The target was a CMP/dCMP-type deaminase domain-containing protein, from a family whose members typically remove an amino group from cytosine nucleotides.

Target sequence: MLDKWDHRFLALAEHISNWSKDPSTQVGAVITHTRSKRVVSMGFNGFPAGVEDTRERLDDRETKYEMVVHAEQNALMFAGDRAEGGTLYVHPLPPCARCAVMIIQAGIQRVVCDQPDFDHQRWGEAAEIADTLFREAGLEVDYRQQGEEPTED

The binder was a 74-residue minibinder made of three helices.

Starting design: SYEEELKEHVSKMSPEEKREAKRLLKRFRKMAKKTVDSDDPKQRETSRMFVELLEEQLEVLDESDDDDDDDDDQ

Predicted structure:
């Protein structure tokens, strides 16, 4: 279950998401060393470094879809082998199946994000696939429930 | 405790790992500092908490860094 540190890092992921230039979907991610809470990496969705993220490209969904790097992907790549054994926090969207396979192969041991809407007509199946991938690979997955707030103690 | 876990973790890091960790934390701190005086109270509060966390972790890394006893000044 989520403790006070998990809520803090989700708040950081939310803060980081606001750095994204994406006009419609803003996602942030933080990777920590699981026990020490050392911040290992962070990322937000955006075009790769050096690729022009003009307003025209960001407003053209087909172009953006092809050029964007997901927050989880950016955080994993900046972490490199330091992701091993870490905890990945992502907000406001859970990892999609493609990010889930990368998270597993990077050696992340725990994923924390908001509860996916598994019944969502568009995203529900992908969220279920990601959940299945994490659980079969032995990762701990902890979902924050809607409205859940940290207990002060 | 958090502090004990952080110090133990850092004590096991190589000098190269510490240098890279410090570089990344300083980069993250620079980004977080852009909003520490934001007019939005939530953004301001979160930014300040983020900076404080990163500075705490940087301090532990600096205290453990045996490579900074390079005494080539004499």

In its modelled pose, helix 3 lay along the target's N-terminal helix. There the binder's Met49, Phe50 and Leu53 packed among the target's Trp5, Arg8, Phe9, Leu12 and Ile16, while Ser47 hydrogen-bonded to the target's His15. Helix 1 faced the target's polar loop from His33 to Val39: Glu5 formed a salt bridge with Arg35, and His9 met His33, Ser36 and Arg38. Helix 2 placed Phe28 against the target's Val39, Ser41 and Met42, and Met31 against Trp19. From helix 3, the Gln57 side chain hydrogen-bonded to the backbone of Lys37 and Val39.

Structures and outcomes alike were computed, not measured: each effect came from comparing how a structure prediction model rated the interfaces.

## Step 1: Phe28 and Leu53

Checked in silico, Phe28→Trp with Leu53→Met looked like a binder downgrade. On helix 2, Trp28 kept the contacts of Phe28 with the target's Val39, Ser41 and Met42 and added Val40 and Phe78. On helix 3, Met53 still packed on Phe9 but lost Trp5. The binder's Leu25 and Phe50 also lost contacts, with Val39 and Ile16 respectively. These losses may have outweighed the larger aromatic's gains, but the pair was not separated. The starting design remained the working design.

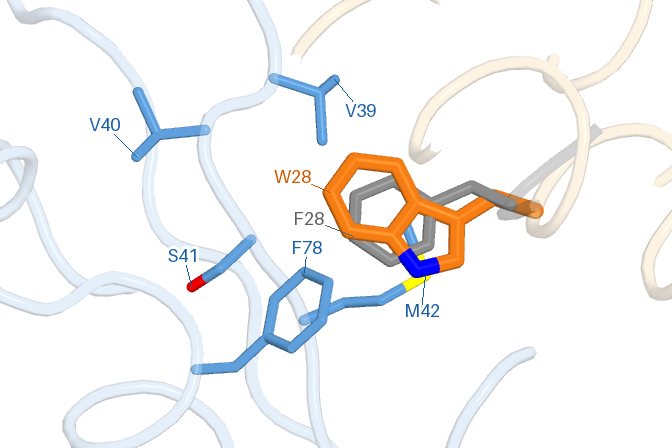
Close-up of Phe28→Trp, with the old side chain in gray, the new one in orange and the target's Val39, Val40, Ser41, Met42 and Phe78 in blue. These views use one predicted model apiece and draw its polar contacts as dashes; the description keeps to bonds found in a majority of the models.

## Step 2: His9, Glu17, Thr46 and Gln57

Following His9→Tyr, Glu17→Ser, Thr46→Phe and Gln57→Asn, the complex with the target was predicted to be far less stable. No reliable pose emerged, so the new contacts are unknown. At stake were His9's hydrogen bond to the target's Arg38, Thr46's packing on Leu12 and His15, and Gln57's hydrogen bonds to the loop backbone; Glu17 had no steady contact. Asn57, with its shorter side chain, may have reached that backbone less well. The working design stayed unchanged.

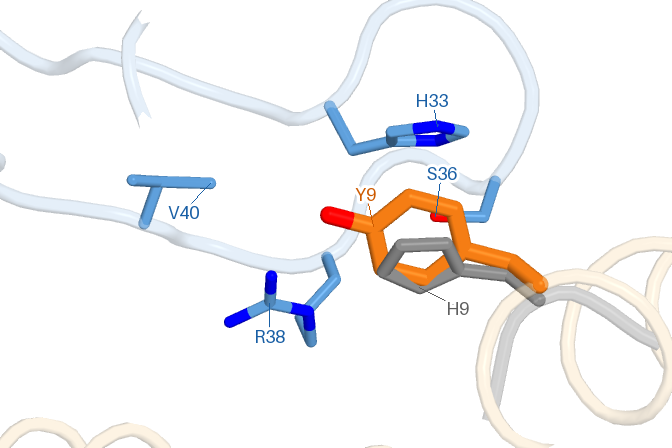
Close-up of His9→Tyr, laid onto the earlier design's pose, near the target's His33, Ser36, Arg38 and Val40.

## Step 3: Lys12, Phe28, Gln43 and Leu58

As for Lys12→Ser, Phe28→Trp, Gln43→Thr and Leu58→Ile, the binder ended up with better predicted binding. On helix 2, Trp28 packed on the target's Met42, without the steady contacts Phe28 had made with Val39 and Ser41. Positions 12 and 58 touched nothing steadily before or after, and position 43 stayed at the margin of His15. The contacts therefore do not explain the gain, which belongs to the set as a whole. All four edits were carried into the new working design.

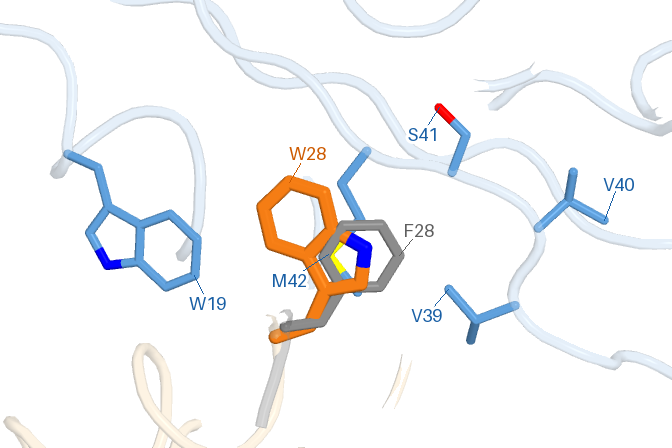
Close-up of Phe28→Trp near the target's Trp19, Val39, Val40, Ser41 and Met42.

## Step 4: Glu20 and Phe50

With Glu20→Ala and Phe50→Leu introduced, the predicted verdict for binding was no change. On helix 2, Ala20 gave up a marginal contact with the target's Arg82. On helix 3, Leu50 kept Leu12, Trp19 and Met42 but lost the His15 and Ile16 contacts of Phe50. Meanwhile the binder's Thr46 gained a hydrogen bond to His15. Leucine is smaller than phenylalanine but still greasy, which probably preserved much of the packing. Neither edit was carried forward.

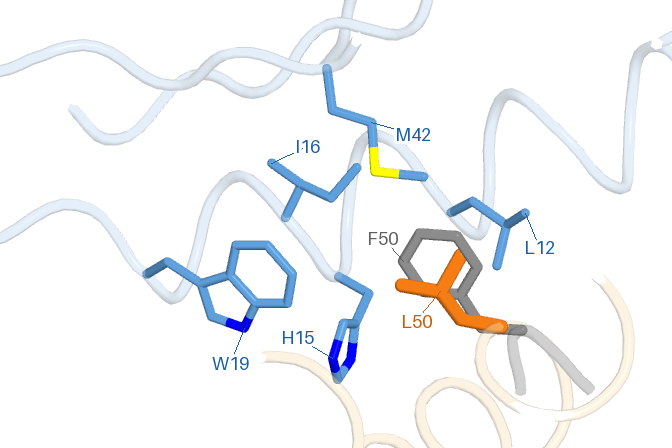
Close-up of Phe50→Leu near the target's Leu12, His15, Ile16, Trp19 and Met42.

## Step 5: Ser47 and Phe50

The working design was changed by Ser47→Ala and Phe50→Tyr, both on helix 3. What followed for binding was a predicted impairment. Ala47 lost the hydrogen bond that Ser47 had made to the target's His15, as its side chain has no polar group to replace it. Tyr50 still packed on Leu12 and Ile16, but no longer on His15, Trp19 or Met42. The share of each edit is unknown, and the working design kept Ser47 and Phe50.

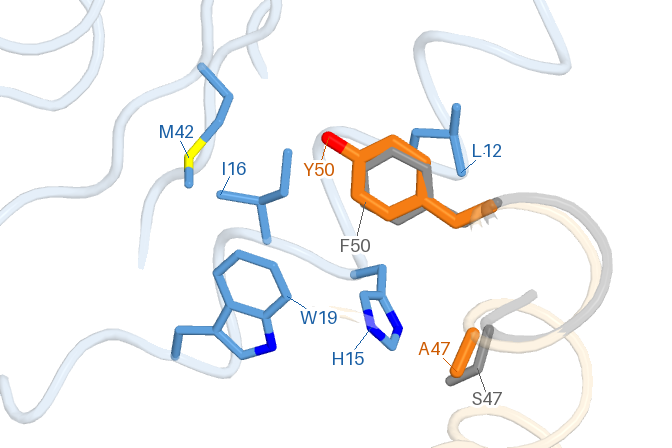
Close-up of Phe50→Tyr and Ser47→Ala near the target's Leu12, His15, Ile16, Trp19 and Met42.

## Step 6: Ala21 and Leu25

Binding to the target was examined for the Ala21→Trp, Leu25→Ile variant, and the result was a large predicted loss relative to the working design. On helix 2, Trp21 packed on the target's Arg38, and its side chain hydrogen-bonded to the backbone of Val39. Ile25 lost Leu25's slight touch on Val39. Elsewhere, Glu5 and Leu6 gained packing on Ser36, while Ser47 lost its hydrogen bond to His15. So large a drop is not explained by these mixed changes. The working design stood.

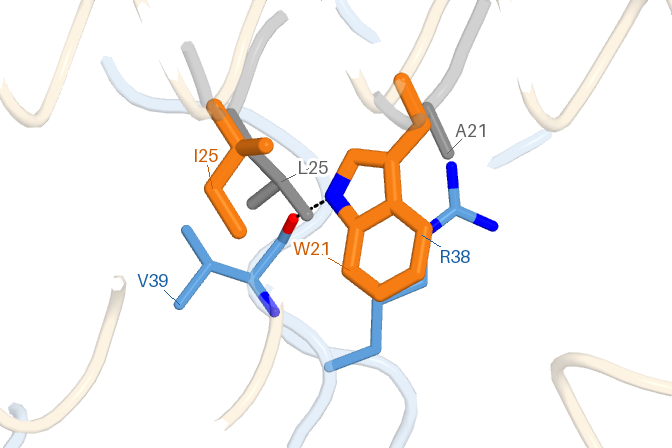
Close-up of Ala21→Trp and Leu25→Ile near the target's Arg38 and Val39.

## Step 7: Ala32 and Phe50

Checked in silico, Ala32→Ser with Phe50→Trp looked like a wash. On helix 2, Ser32 stayed at the edge of the target's Trp19 and also came near His15. On helix 3, Trp50 kept Leu12 and His15, exchanged Ile16, Trp19 and Met42 for Arg8, Phe9 and Ala11, and was accompanied by the loss of Ser47's hydrogen bond to His15. The large aromatic probably made up in new packing what was lost in old. The working design was retained.

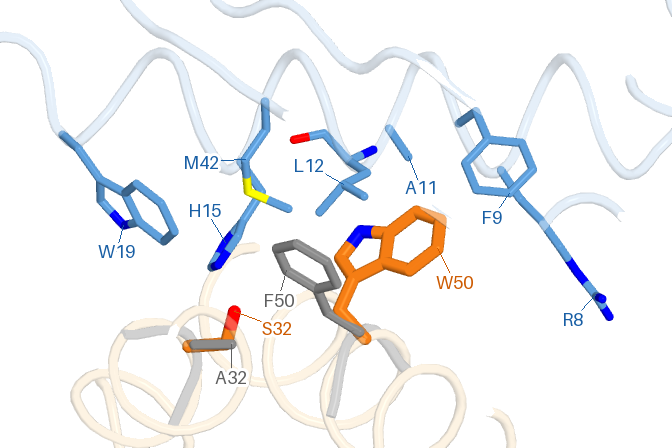
Close-up of Phe50→Trp and Ala32→Ser near the target's Arg8, Phe9, Ala11, Leu12, His15, Trp19 and Met42.

## Step 8: Glu5, Trp28, Ser47 and Gln57

Following Glu5→Ser, Trp28→Leu, Ser47→Gln and Gln57→Glu, the complex with the target was predicted to be far less stable, and its pose could not be trusted. In the working design, Glu5 paired with the target's Arg35, Trp28 packed on Met42, Ser47 hydrogen-bonded to His15, and Gln57 held the backbone of Lys37 and Val39. Serine has no charge to pair with Arg35, a likely contributor among four edits that cannot be separated. None was kept.

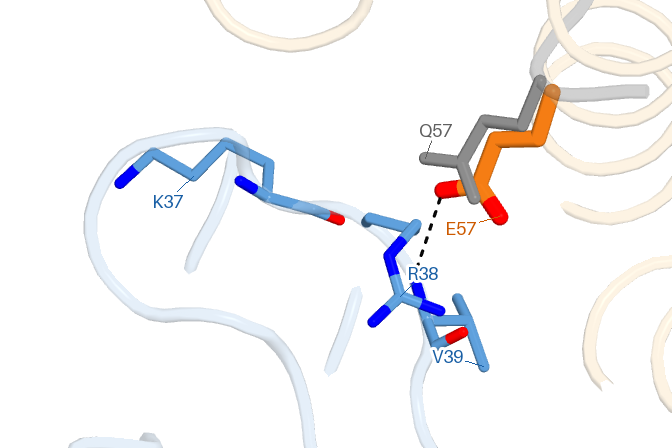
Close-up of Gln57→Glu near the target's Lys37, Arg38 and Val39.

## Step 9: Met13, Leu25, Ala32 and Phe50

As for Met13→Lys, Leu25→Thr, Ala32→Arg and Phe50→Tyr, the binder ended up with far worse predicted binding. The variant had no dependable pose. Before the edits, Met13, in a loop, lay at the margin of the target's Arg38; Leu25 and Ala32, on helix 2, lightly touched Val39 and Trp19; and Phe50 packed broadly on the N-terminal helix. Lys13 would bring positive charge towards Arg38, which may have contributed. The working design did not change.

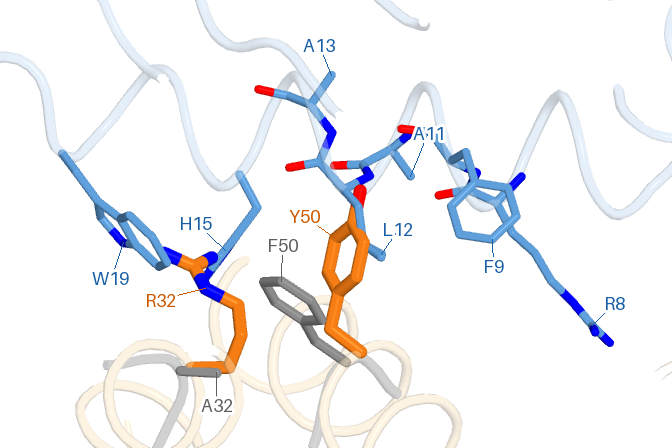
Close-up of Phe50→Tyr and Ala32→Arg, laid onto the earlier design's pose, near the target's Arg8, Phe9, Ala11, Leu12, Ala13, His15 and Trp19.

## Step 10: Glu5, Leu6, Glu20 and Leu54

With Glu5→Gly, Leu6→Val, Glu20→Lys and Leu54→Trp introduced, the predicted verdict for binding was severe impairment. No firm pose was available. Glu5 had paired with the target's Arg35, Leu6 had skirted Ser36 and Arg38, Glu20 had lain near Arg82, and Leu54, on helix 3, had packed on Val39. Removing one negative charge and reversing another beside arginines probably hurt, though the other edits may share the blame. All four were dropped.

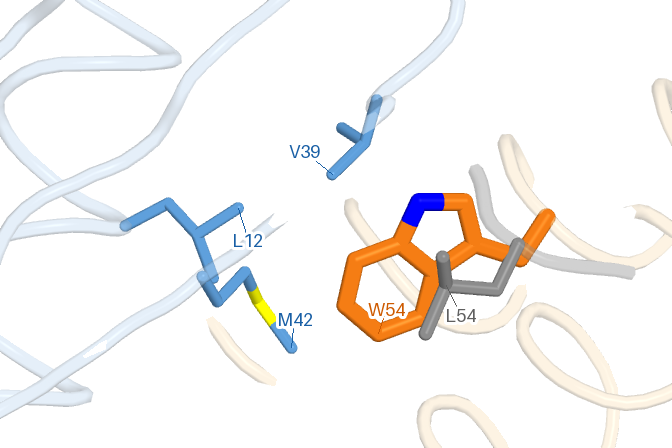
Close-up of Leu54→Trp near the target's Leu12, Val39 and Met42.

## Step 11: Leu24 and Leu25

The working design was changed by Leu24→Gln and Leu25→Pro, neighbours on helix 2. What followed for binding was a large predicted impairment. Both leucines had made only slight contacts, with the target's Val40 and Val39, and both replacements lost them. Glu5 and Leu6 gained packing on Ser36, but helix 3 lost contacts: Met49 with Leu12, Phe50 with Ile16, and Leu54 with Val39. Proline tends to disrupt helices, a plausible cause of this wider disturbance. Both leucines stayed in the working design.

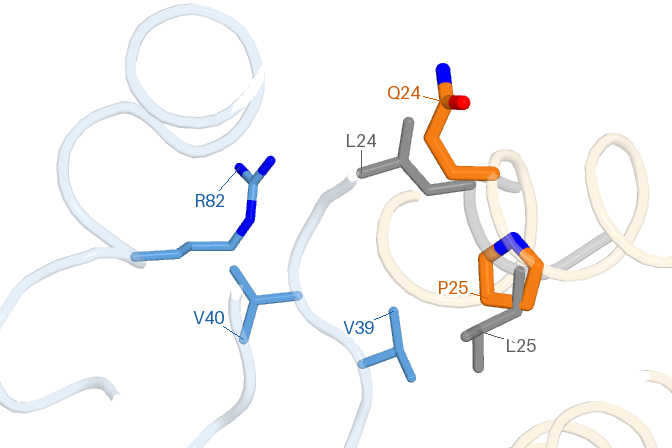
Close-up of Leu24→Gln and Leu25→Pro near the target's Val39, Val40 and Arg82.

## Step 12: Tyr2, His9, Trp28 and Met31

Binding to the target was examined for the Tyr2→Glu, His9→Phe, Trp28→Tyr, Met31→Gln variant, and the result was a large predicted loss relative to the working design. The model gave no pose worth interpreting. Tyr2 had packed on the target's Trp5 and Lys37, His9 had hydrogen-bonded to His33 and Arg38, Trp28 had packed on Met42, and Met31 on Trp19. Phenylalanine's side chain cannot replace the hydrogen bonds of His9, one likely cost among several. The working design was left as it was.

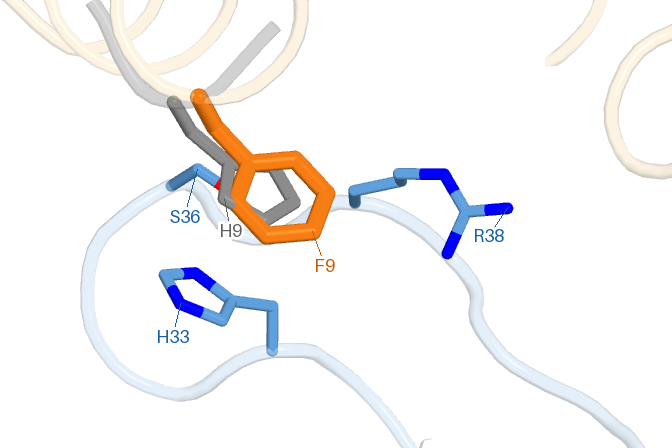
Close-up of His9→Phe near the target's His33, Ser36 and Arg38.

## Step 13: Leu6, Ala21, Leu25 and Gln57

Checked in silico, Leu6→Pro, Ala21→Val, Leu25→Ile and Gln57→Thr together looked like a severe binder downgrade. Again, the pose was too uncertain to read. Leu6, Ala21 and Leu25 had made only marginal contacts with the target's loop, whereas Gln57 had anchored the backbone of Lys37 and Val39 and packed on Arg38. Proline within helix 1 may have disturbed the fold, but the effect cannot be assigned to it alone. No edit was carried forward.

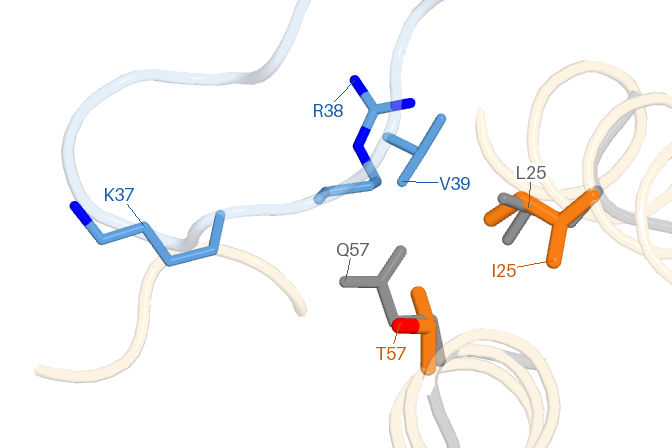
Close-up of Gln57→Thr and Leu25→Ile, laid onto the earlier design's pose, near the target's Lys37, Arg38 and Val39.

## Step 14: His9 and Leu24

Following His9→Asp and Leu24→Asp, the complex with the target was predicted to be more stable. On helix 1, Asp9 kept packing on the target's His33 and Ser36, hydrogen-bonded to Ser36 and formed a salt bridge with Arg38, replacing His9's hydrogen bonds to His33 and Arg38. On helix 2, Asp24 packed on Phe78, where Leu24 had only brushed Val40. The negative charge of Asp9 probably suited Arg38, though the two edits were not tested apart. Both entered the new working design.

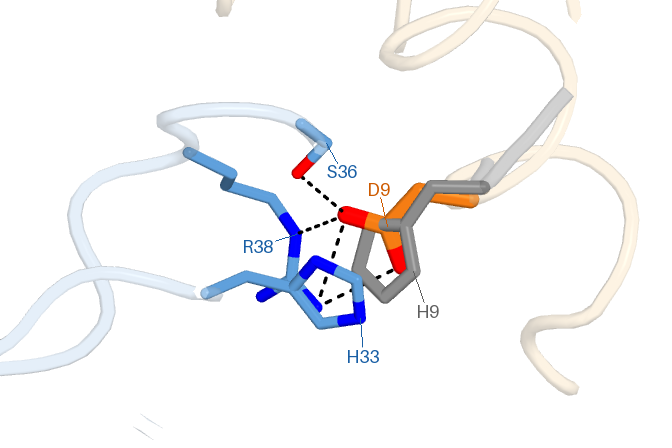
Close-up of His9→Asp near the target's His33, Ser36 and Arg38.

## Step 15: Glu17 and Met31

As for Glu17→Arg and Met31→Gln, the binder ended up with predicted binding about as good as before. On helix 2, Arg17 formed a salt bridge with the target's Asp81 where Glu17 had made no steady contact, but it also packed on Arg82, a residue of like charge. Gln31 still packed on Trp19, as Met31 had. Attraction to Asp81 and repulsion from Arg82 may have roughly cancelled. The working design kept Glu17 and Met31.

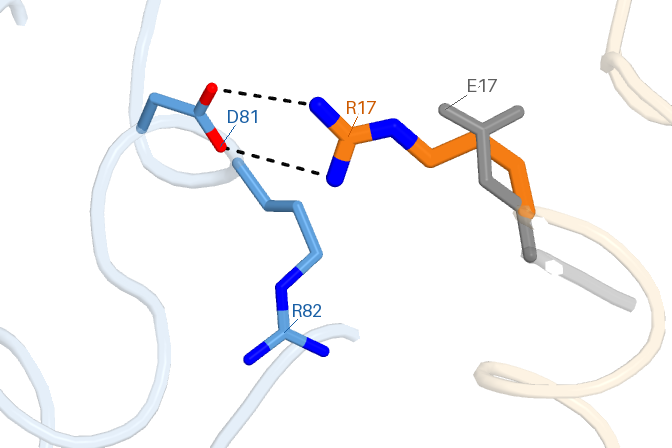
Close-up of Glu17→Arg near the target's Asp81 and Arg82.

## Step 16: Leu6, Asp9, Lys42 and Gln57

With Leu6→Ser, Asp9→His, Lys42→His and Gln57→Tyr introduced, the predicted verdict for binding was severe impairment. Ser6 gained a hydrogen bond to the target's Arg38, and the binder's Glu56 a salt bridge with it. Against this, His9 kept only His33, His42 exchanged a salt bridge with Glu14 for a hydrogen bond, and Tyr57 lost the hydrogen bonds to the loop backbone. Tyr2, Met13 and Asp24 also lost contacts. Fewer charge pairs and backbone hydrogen bonds probably explain part of the drop. The working design was unchanged.

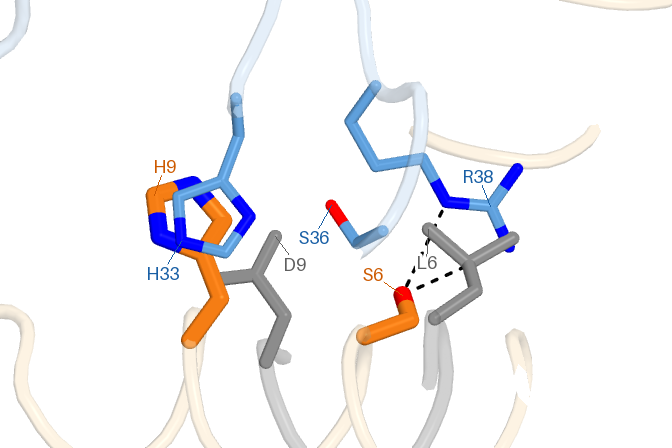
Close-up of Asp9→His and Leu6→Ser near the target's His33, Ser36 and Arg38.

## The final design

The best design was the one reached with Asp9 and Asp24. It differed from the start by His9→Asp, Lys12→Ser, Leu24→Asp, Phe28→Trp, Gln43→Thr and Leu58→Ile, and was predicted to bind far better.

Final design: SYEEELKEDVSSMSPEEKREAKRDLKRWRKMAKKTVDSDDPKTRETSRMFVELLEEQIEVLDESDDDDDDDDDQ

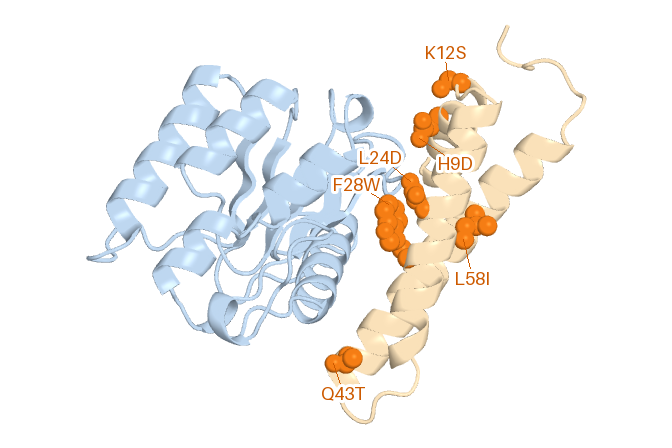
The whole final complex, with the target in pale blue, the binder in pale orange and the side chains that differ from the start as orange spheres.

## What this target wants from a binder

The predictions favor a greasy face on helix 3 against the target's N-terminal helix. Met49, Phe50 and Leu53 carry it. Position 50 appeared to tolerate leucine or tryptophan, each tested with one other edit, whereas both sets containing tyrosine fared worse. Ser47 is best kept for His15, since neither set that replaced it did well.

Around the target's loop, the predictions favor negative charge facing arginine: Glu5 for Arg35 and Asp9 for Arg38. Gln57 suits the loop backbone, and every set that replaced it, with asparagine, glutamate, threonine or tyrosine, fell far behind. Lys42 offers a matching positive charge to Glu14.

On helix 2, tryptophan at position 28 belongs to the final design, but its record is mixed: it was in one set that lost and one that gained. Met31 covers Trp19, and glutamine there held level in one pair but sat in a failing set elsewhere. Leu25 seems worth keeping despite its light contact, as all its replacements came in sets that did much worse.

What the predictions advise against is proline within the helices, loss of the charge at position 5, and many simultaneous changes at contact positions. Most of these lessons rest on combined edits, so testing them one at a time would be the natural check.